The binder covers a patch of the archaeal UPF0179 protein D6733_04365 that combines strands, loops and short helical stretches. Exposed hydrophobic side chains lie there among charged ones and backbone groups free to form hydrogen bonds. The binder itself is an 81-residue minibinder with four helices.

Target sequence: MVFMIALVDSRCAKEGYEFIYLGVSEECGGCGLRLPCHHNLERGRKYAVTEVRDKSHPCPVFGEVTVCEVQEPSVDAAIEAKGAFPGSSVSFRPQSCGEVFCSHAGYCAPEGLREGDRCTVVELKREIECRDGRRLVIAALRRV

Starting binder: MSEKAKEAYRKLLEIYRESQRMSEKKLKNELKELVKEHEDIEELIEVIEMFIKNYGKQYGSIFPFFFNELRKALEELKKKQ

The predicted pose of the binder on its target:
Amino acid sequence: MVFMIALVDSRCAKEGYEFIYLGVSEECGGCGLRLPCHHNLERGRKYAVTEVRDKSHPCPVFGEVTVCEVQEPSVDAAIEAKGAFPGSSVSFRPQSCGEVFCSHAGYCAPEGLREGDRCTVVELKREIECRDGRRLVIAALRRV
Amino acid sequence: MSEKAKEAYRKLLEIYRESQRMSEKKLKNELKELVKEHEDIEELIEVIEMFIKNYGKQYGSIFPFFFNELRKALEELKKKQ
Repeated sequence: MVFMIALVDSRCAKEGYEFIYLGVSEECGGCGLRLPCHHNLERGRKYAVTEVRDKSHPCPVFGEVTVCEVQEPSVDAAIEAKGAFPGSSVSFRPQSCGEVFCSHAGYCAPEGLREGDRCTVVELKREIECRDGRRLVIAALRRV
Repeated sequence: MSEKAKEAYRKLLEIYRESQRMSEKKLKNELKELVKEHEDIEELIEVIEMFIKNYGKQYGSIFPFFFNELRKALEELKKKQ
């Protein structure tokens, strides 16, 4: 089975650390560690460290990076409350409303998900009500 | 808040999203440029505090160096008040 590997800033390299993979920095772009250092990762997706390997490398961006095994965790996202239940399927859609300073914006367009992603609802957390009257619920979503 | 405050907030979002690919030096420079572009110190403090409130709880551990540097910038702005 294919596993996922990331180079993680050594200051953050611990089990349970979550990050968004954005690709190799331009400052690290000529680094000979690119292959096999980020294996099976997709840009823009959220990952969580599941194991810290005993291997580290110098990095001009962070000073030091550590090799970690990672998995894609659930992402907390706002979805329509109607029809949302643990185990149900949803096609993710950002719930933007144009409010620049909205306190829920990070759930309405969460890092790690894209419009059209097929997801399973793992858990319902809490309902929120948008200024435009939409009833939304924050749910832990796992991509299928 | 003013249209300039919205622009500063949107710029913070851009820097935040790219911060995991930035050196500490580049991140500090991006935040310095944002501060220089915004003349109303009191309004910028409000923008930064709101950004931390809106994104810090959910994403503070995911983008830790961005929020560390942002808090440092906030503290320096408060000293100039």

All structures and effects on binding here come from computation, not from experiment. Each mutant is built on the working design, the best so far, and compared with it. Target residues are identified as such, and all others belong to the binder.

## Mutant 1: M50L

M50, in helix 3, rests against the target's F101. When it comes to M50L, predicted binding stays about where it was. Leucine keeps that contact, and Q20 now meets target F19. One medium-sized hydrophobic side chain seems to serve as well as another, and the working design keeps M50.

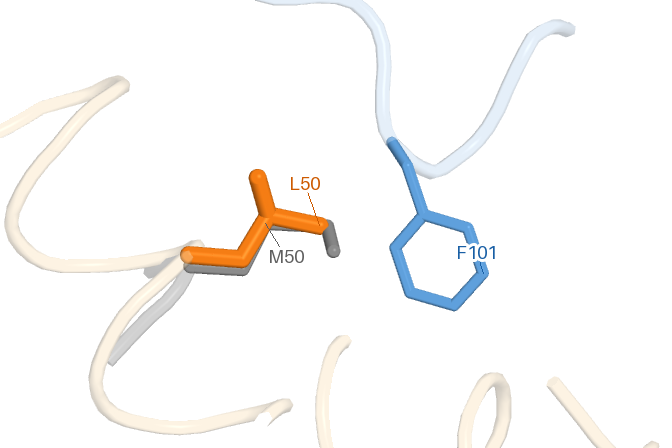
M50L beside target F101, with the old side chain in gray, the new one in orange and target residues in blue. The close-ups each come from a single predicted structure, whose polar contacts are dashed; the description keeps to bonds found in a majority of the models.

## Mutant 2: E24Q

E24, in helix 2, only grazes target V61. Carrying E24Q, the binder is expected to attach with about equal firmness. The glutamine amide hydrogen-bonds to target R11, and Q20 again meets target F19. An exposed hydrogen bond may offer little over bonding to water, and the change is set aside.

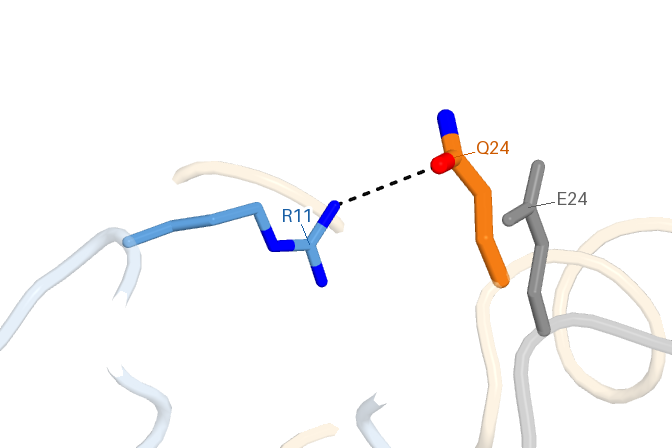
E24Q with target R11.

## Mutant 3: K26Y

K26, also in helix 2, has no lasting contact with the target. Variant K26Y is predicted to preserve affinity. The tyrosine finds no partner either, which probably explains the result, although R21 loses its hydrogen bond to the backbone of target L22. K26 stays.

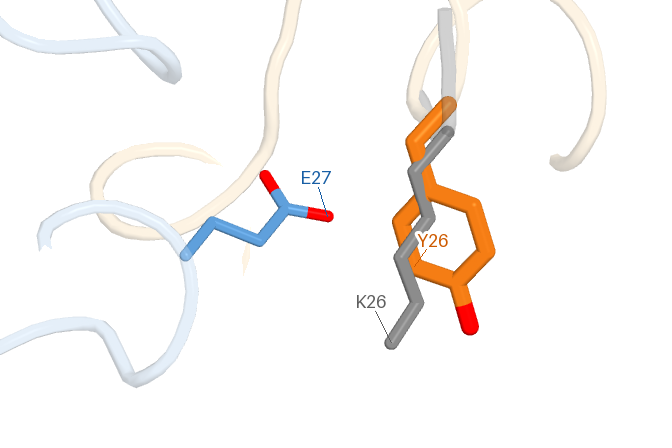
K26Y with target E27.

## Mutant 4: S23T

S23, in the loop after helix 1, brushes target V61. With S23T, modelled binding is essentially unchanged. Threonine, with its extra methyl group, sits against that valine, but the added contact is presumably too small to matter. Serine is retained.

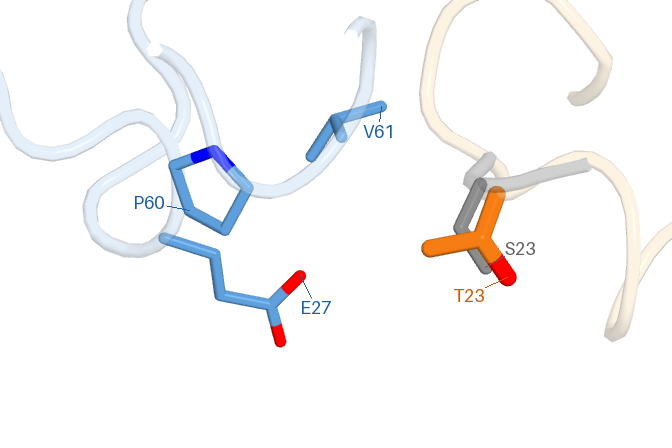
S23T with target E27, P60 and V61.

## Mutant 5: K6F/R21F

In helix 1, K6 lies against target V100 and F101, while R21 contacts target L22 and hydrogen-bonds to its backbone. Carrying K6F/R21F, the binder is predicted to attach less firmly. The model cannot place it with confidence, so the new contacts are unknown. Phenylalanine cannot supply arginine's hydrogen bond, but either change could be responsible, and both are dropped.

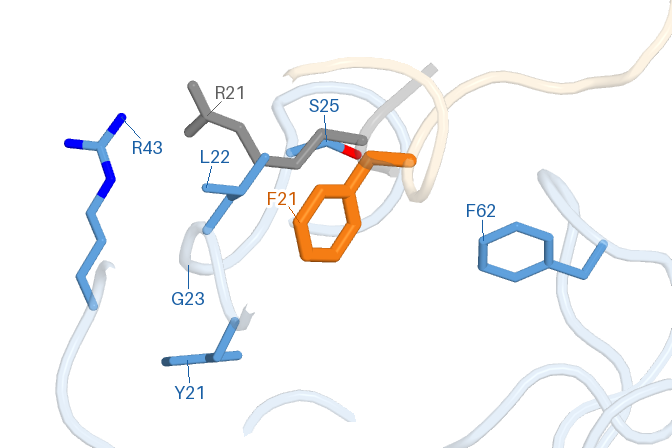
R21F with target Y21, L22, G23, S25, R43 and F62.

## Mutant 6: Q20G

Q20, in helix 1, hydrogen-bonds to the backbone of target I20. Variant Q20G is computed to enhance affinity, and it becomes the working design.

Glycine gives up that bond and only skims target L22 and F62. The gains appear nearby: R21 hydrogen-bonds to the backbone of target V24, and S23 bonds to target E27 through both backbone and side chain. Removing the side chain plausibly gives the end of the helix room or flexibility to settle against the target.

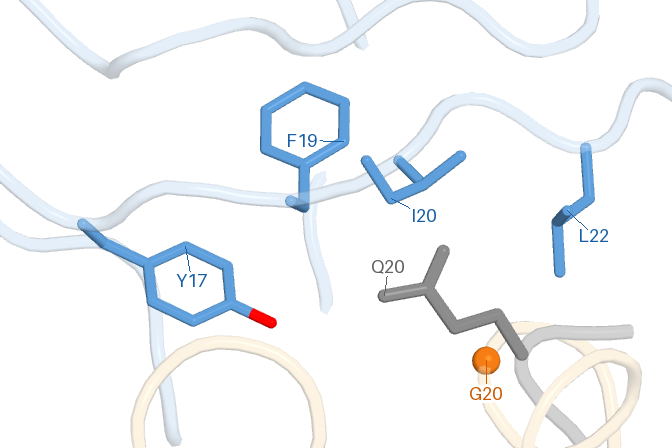
Q20G with target Y17, F19, I20 and L22.

## Mutant 7: E24Q/N68E

E24 now lightly touches target R11 and V61, while N68, in helix 4, has no persistent contact. When it comes to E24Q/N68E, predicted binding gets better, and both changes join the working design.

Q24 again hydrogen-bonds to target R11, and E68 remains without a partner. E24Q alone made no clear difference before G20 was present, so the gain could come from the new background, from N68E or from the pair. The contacts do not settle it.

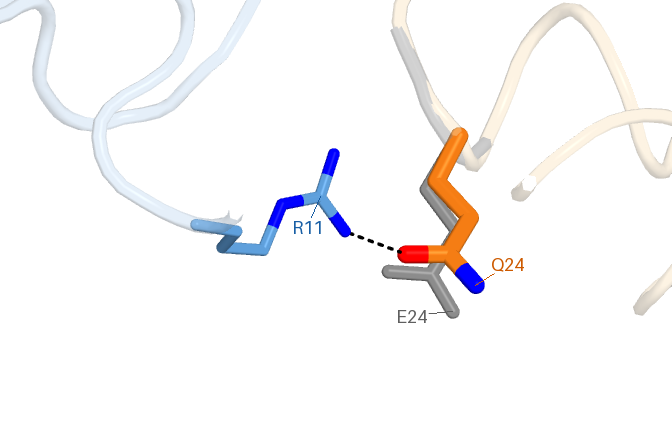
E24Q with target R11.

## Mutant 8: Y16R

Y16, in helix 1, makes only glancing contact with target E111. Carrying Y16R, the binder is expected to attach far more firmly, and this becomes the working design.

R16 forms a salt bridge with the target's E111, which already pairs with R17. A long, positive side chain likely suits this carboxylate much better than a neutral ring does. The gain comes even though Y59 loses its packing and backbone hydrogen bond with target G106.

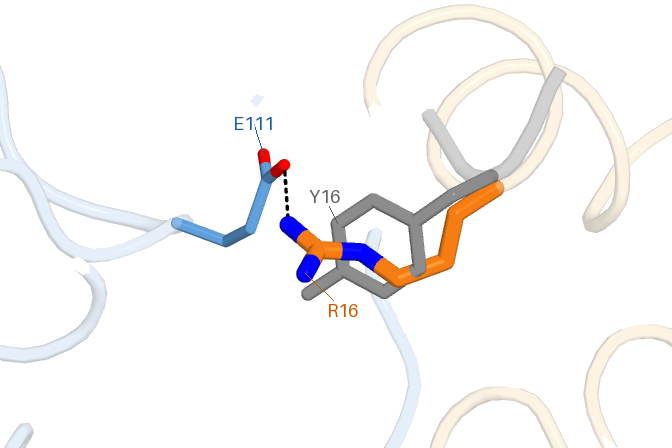
Y16R with target E111.

## Mutant 9: E18D

The binder's E18, in helix 1, sits at the fringe of target L22. Variant E18D is predicted to leave affinity about the same. The shorter aspartate keeps the charge and the faint contact, consistent with a peripheral role. S23 loses its backbone bond to target E27 without evident cost, and the change is not kept.

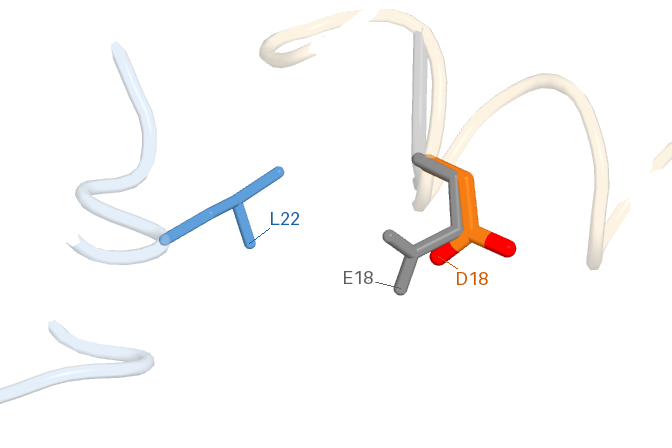
E18D with target L22.

## Mutant 10: S23P/P64T

S23 bonds to target E27 and now rests on target V61, while P64, in helix 4, grazes target C12 and Y17. With S23P/P64T, modelled binding gets worse, and the pair is discarded.

P23 lies against both of serine's partners but, lacking a hydroxyl and a backbone NH, makes neither hydrogen bond. T64 has no stable contact, and Y59 regains its bond to target G106. The lost bonds may explain the decline, but replacing P64 could also disturb helix 4.

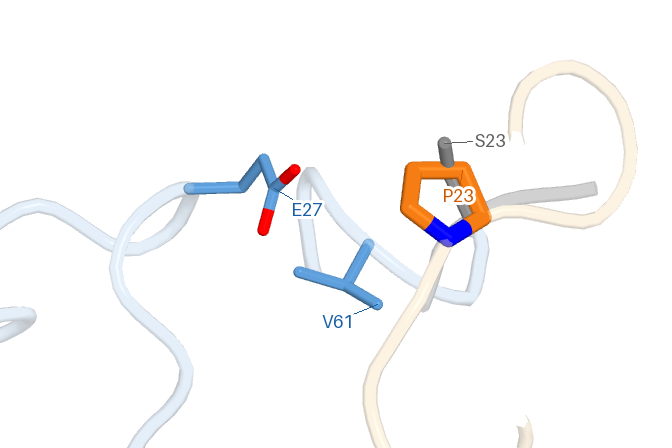
S23P with target E27 and V61.

## Mutant 11: R17K

R17, in helix 1, forms a salt bridge with target E111. Carrying R17K, the binder is predicted to hold on about as firmly. Lysine lies against target L22 and E111 without making the bridge. Perhaps a nearby positive charge suffices while R16 supplies the direct pairing. The working design keeps R17.

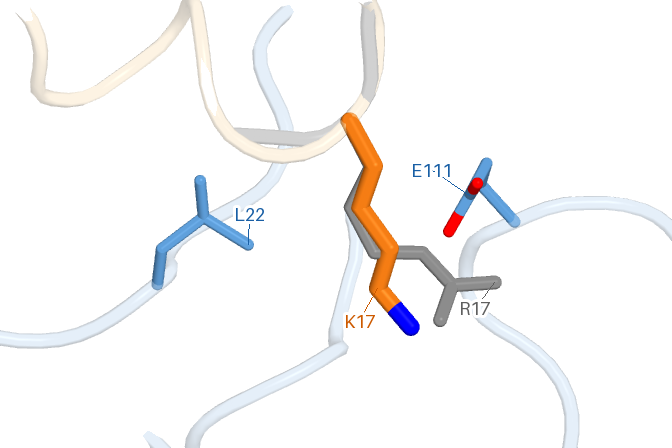
R17K with target L22 and E111.

## Mutant 12: M22K

The loop residue M22 brushes target E27, V61 and F62. Variant M22K is computed to be affinity-preserving. Lysine skims only the latter two and forms no salt bridge. R21 loses its contacts with target S25, and S23 its backbone bond to target E27, suggesting some slack in this region. M22 stays.

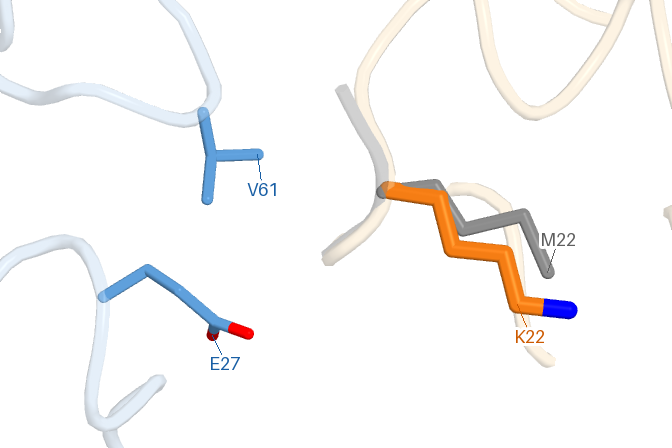
M22K with target E27 and V61.

## Mutant 13: Y9H/F65G

Y9, in helix 1, lies on target V100 and F101, and F65, in helix 4, lies on target R11 and C12. When it comes to Y9H/F65G, predicted binding gets much worse, and neither change is kept.

The binder adopts a different pose, in which H9 retains only target V100 and G65 has no lasting contact. Glycine removes a broad packing surface and can destabilize a helix, making it a plausible cause, though its effect is not isolated.

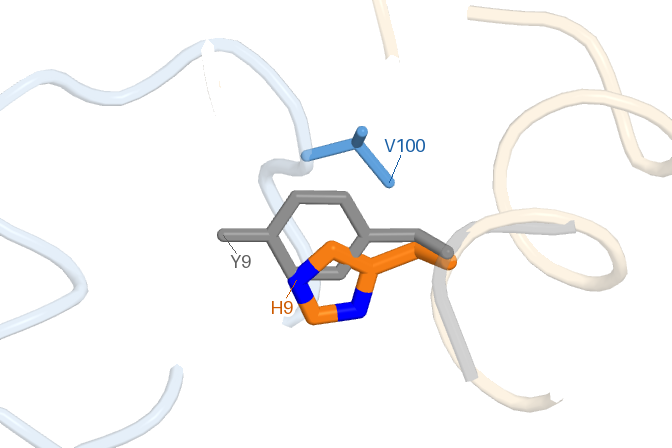
Y9H with target V100, the old binder laid onto the new pose.

## Mutant 14: S23D/Y59K

S23 engages target E27 and V61, while Y59, in helix 3, rests on target E111 and hydrogen-bonds to its backbone. Carrying S23D/Y59K, the binder is expected to attach far less firmly, and the pair is rejected.

D23 loses the bonds to target E27 and hardly reaches target V61, and K59 ends up near the target's positive K125. P64 gains contact with target Y17, while R21 loses its backbone bond to target S25. Lost hydrogen bonds and charge repulsion could both contribute.

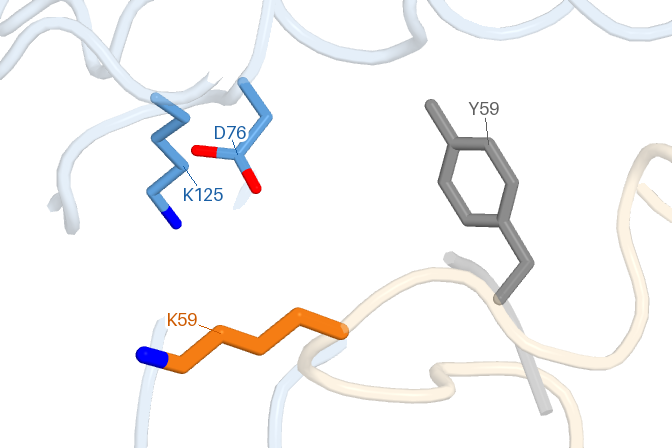
Y59K with target D76 and K125, the old binder laid onto the new pose.

## Mutant 15: Y9S

Y9 covers target V100 and F101. Variant Y9S is predicted to roughly preserve affinity and is not adopted. Serine still meets target F101, and V47 now touches that ring too, perhaps compensating. The tyrosine thus looks dispensable, which points toward F65G in mutant 13 without proving it, since histidine may behave differently from serine.

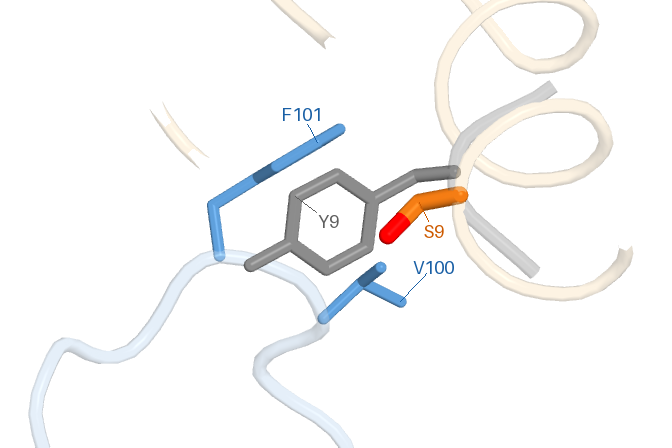
Y9S with target V100 and F101.

## Mutant 16: I62R/F65Y

I62, in helix 3, sits against target E18 and F19, and F65 against target R11 and C12. With I62R/F65Y, computed binding gets much worse, so the working design stands.

R62 gains a salt bridge to target E18 but loses target F19 and approaches the positive target K46. Y59 also loses its hold on target E111. Because Y65 keeps phenylalanine's contacts, the arginine is the likelier cause, although the added hydroxyl is not tested alone.

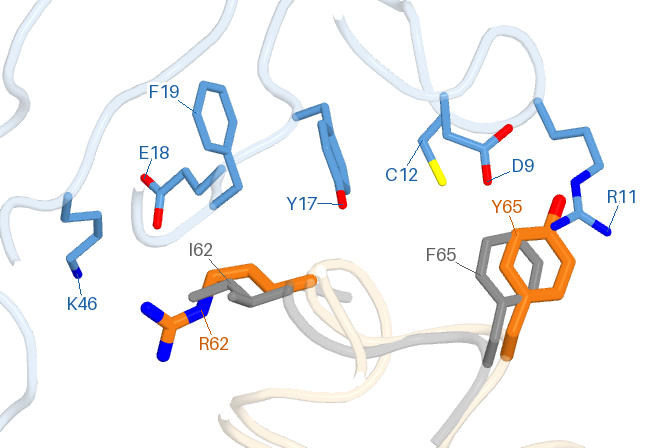
I62R/F65Y with target D9, R11, C12, Y17, E18, F19 and K46.

## Mutant 17: M50F

M50 still rests against target F101. Carrying M50F, the binder is predicted to attach with similar firmness. The new ring only grazes its target counterpart, so adding an aromatic does not guarantee stacking. Together with M50L, this suggests a position tolerant of different hydrophobic shapes. Methionine remains.

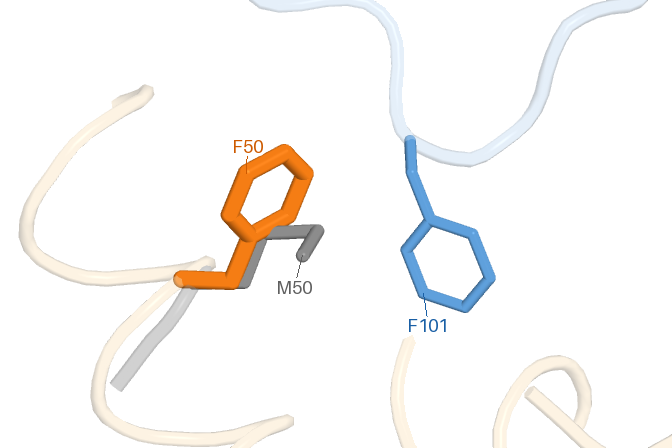
M50F with target F101.

## Mutant 18: A5L

A5, in helix 1, just reaches target F101. Variant A5L is modelled as affinity-preserving. Leucine makes similarly slight contact, so its extra bulk probably lies outside the interface. The change is not carried forward.

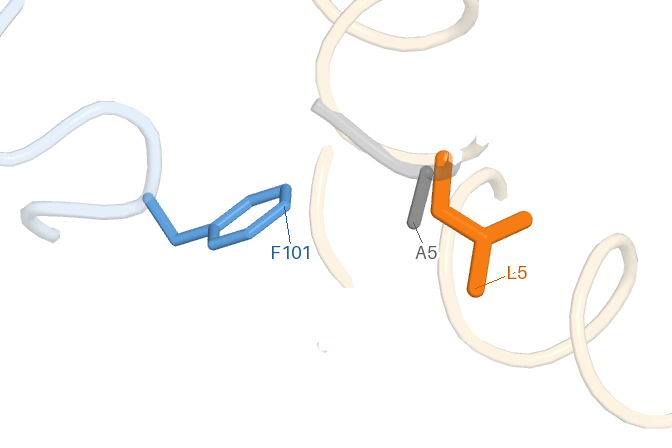
A5L with target F101.

## Mutant 19: Y59L/F63L

Y59 contacts target E111 and bonds to its backbone, while F63, in the loop after helix 3, lies on target I20. When it comes to Y59L/F63L, predicted binding gets much worse, and both changes are dropped.

The pose shifts, leaving L59 skimming target E18, I20 and K46, and L63 against target F62. R16, R17 and G20 find new contacts with target L22, R43 and S25, respectively. However, K6 and Y9 leave target F101, and R17 loses its salt bridge. The two aromatics may help set the binder's orientation, though their roles cannot be separated here.

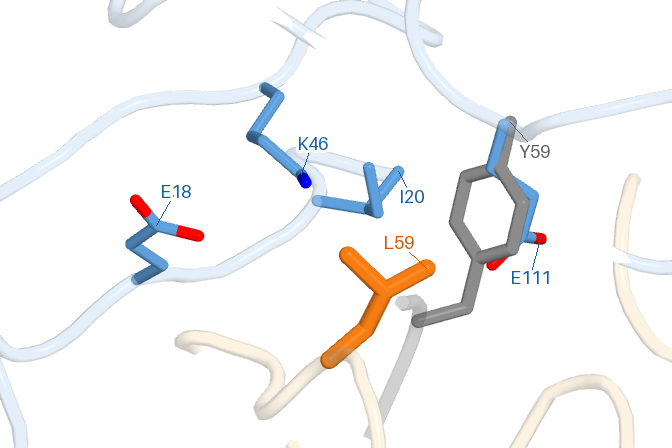
Y59L with target E18, I20, K46 and E111, the old binder laid onto the new pose.

## What the target wants

The best design is mutant 8, which carries Y16R/Q20G/E24Q/N68E. It is predicted to bind far better than the starting binder, with a confidently modelled interface.

Final binder: MSEKAKEAYRKLLEIRRESGRMSQKKLKNELKELVKEHEDIEELIEVIEMFIKNYGKQYGSIFPFFFEELRKALEELKKKQ

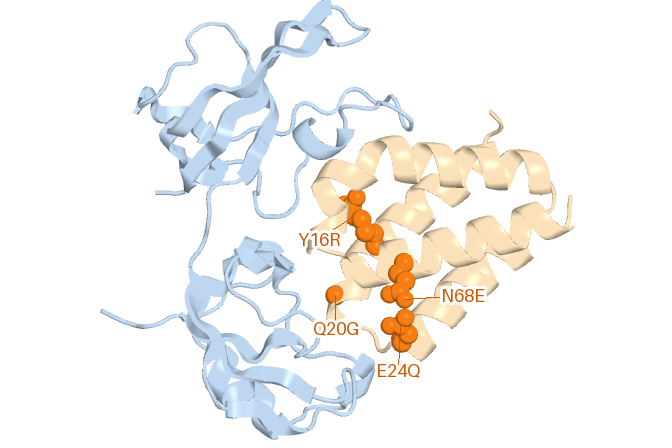
The final complex, with the target in pale blue, the binder in pale orange and side chains that differ from the start as orange spheres.

The predictions most clearly favor arginine at binder position 16, paired with target E111, beside a positive residue at 17. They also favor glycine over glutamine at 20, with R21 and S23 bonding to the target stretch from L22 to E27. Q24, which bonds to target R11, and E68 are supported only as a pair.

Helix 3 and its neighbors appear to supply a foundation worth preserving: Y59 on target E111, hydrophobic I62 on target E18 and F19, and aromatic F63 and F65 on target I20 and R11/C12. That evidence comes from double mutants, so individual roles remain uncertain. N54 and Q58 add hydrogen bonds to the target backbone but are untested. Around target F101, the substitutions at 5, 9 and 50 are tolerated when made singly, yet bring no predicted gain.

The predictions argue against placing positive side chains near target K46 or K125, removing the hydrogen bonds at 21 and 23, and stripping the aromatic rings from 59, 63 and 65, again with the caution that each came with a second change.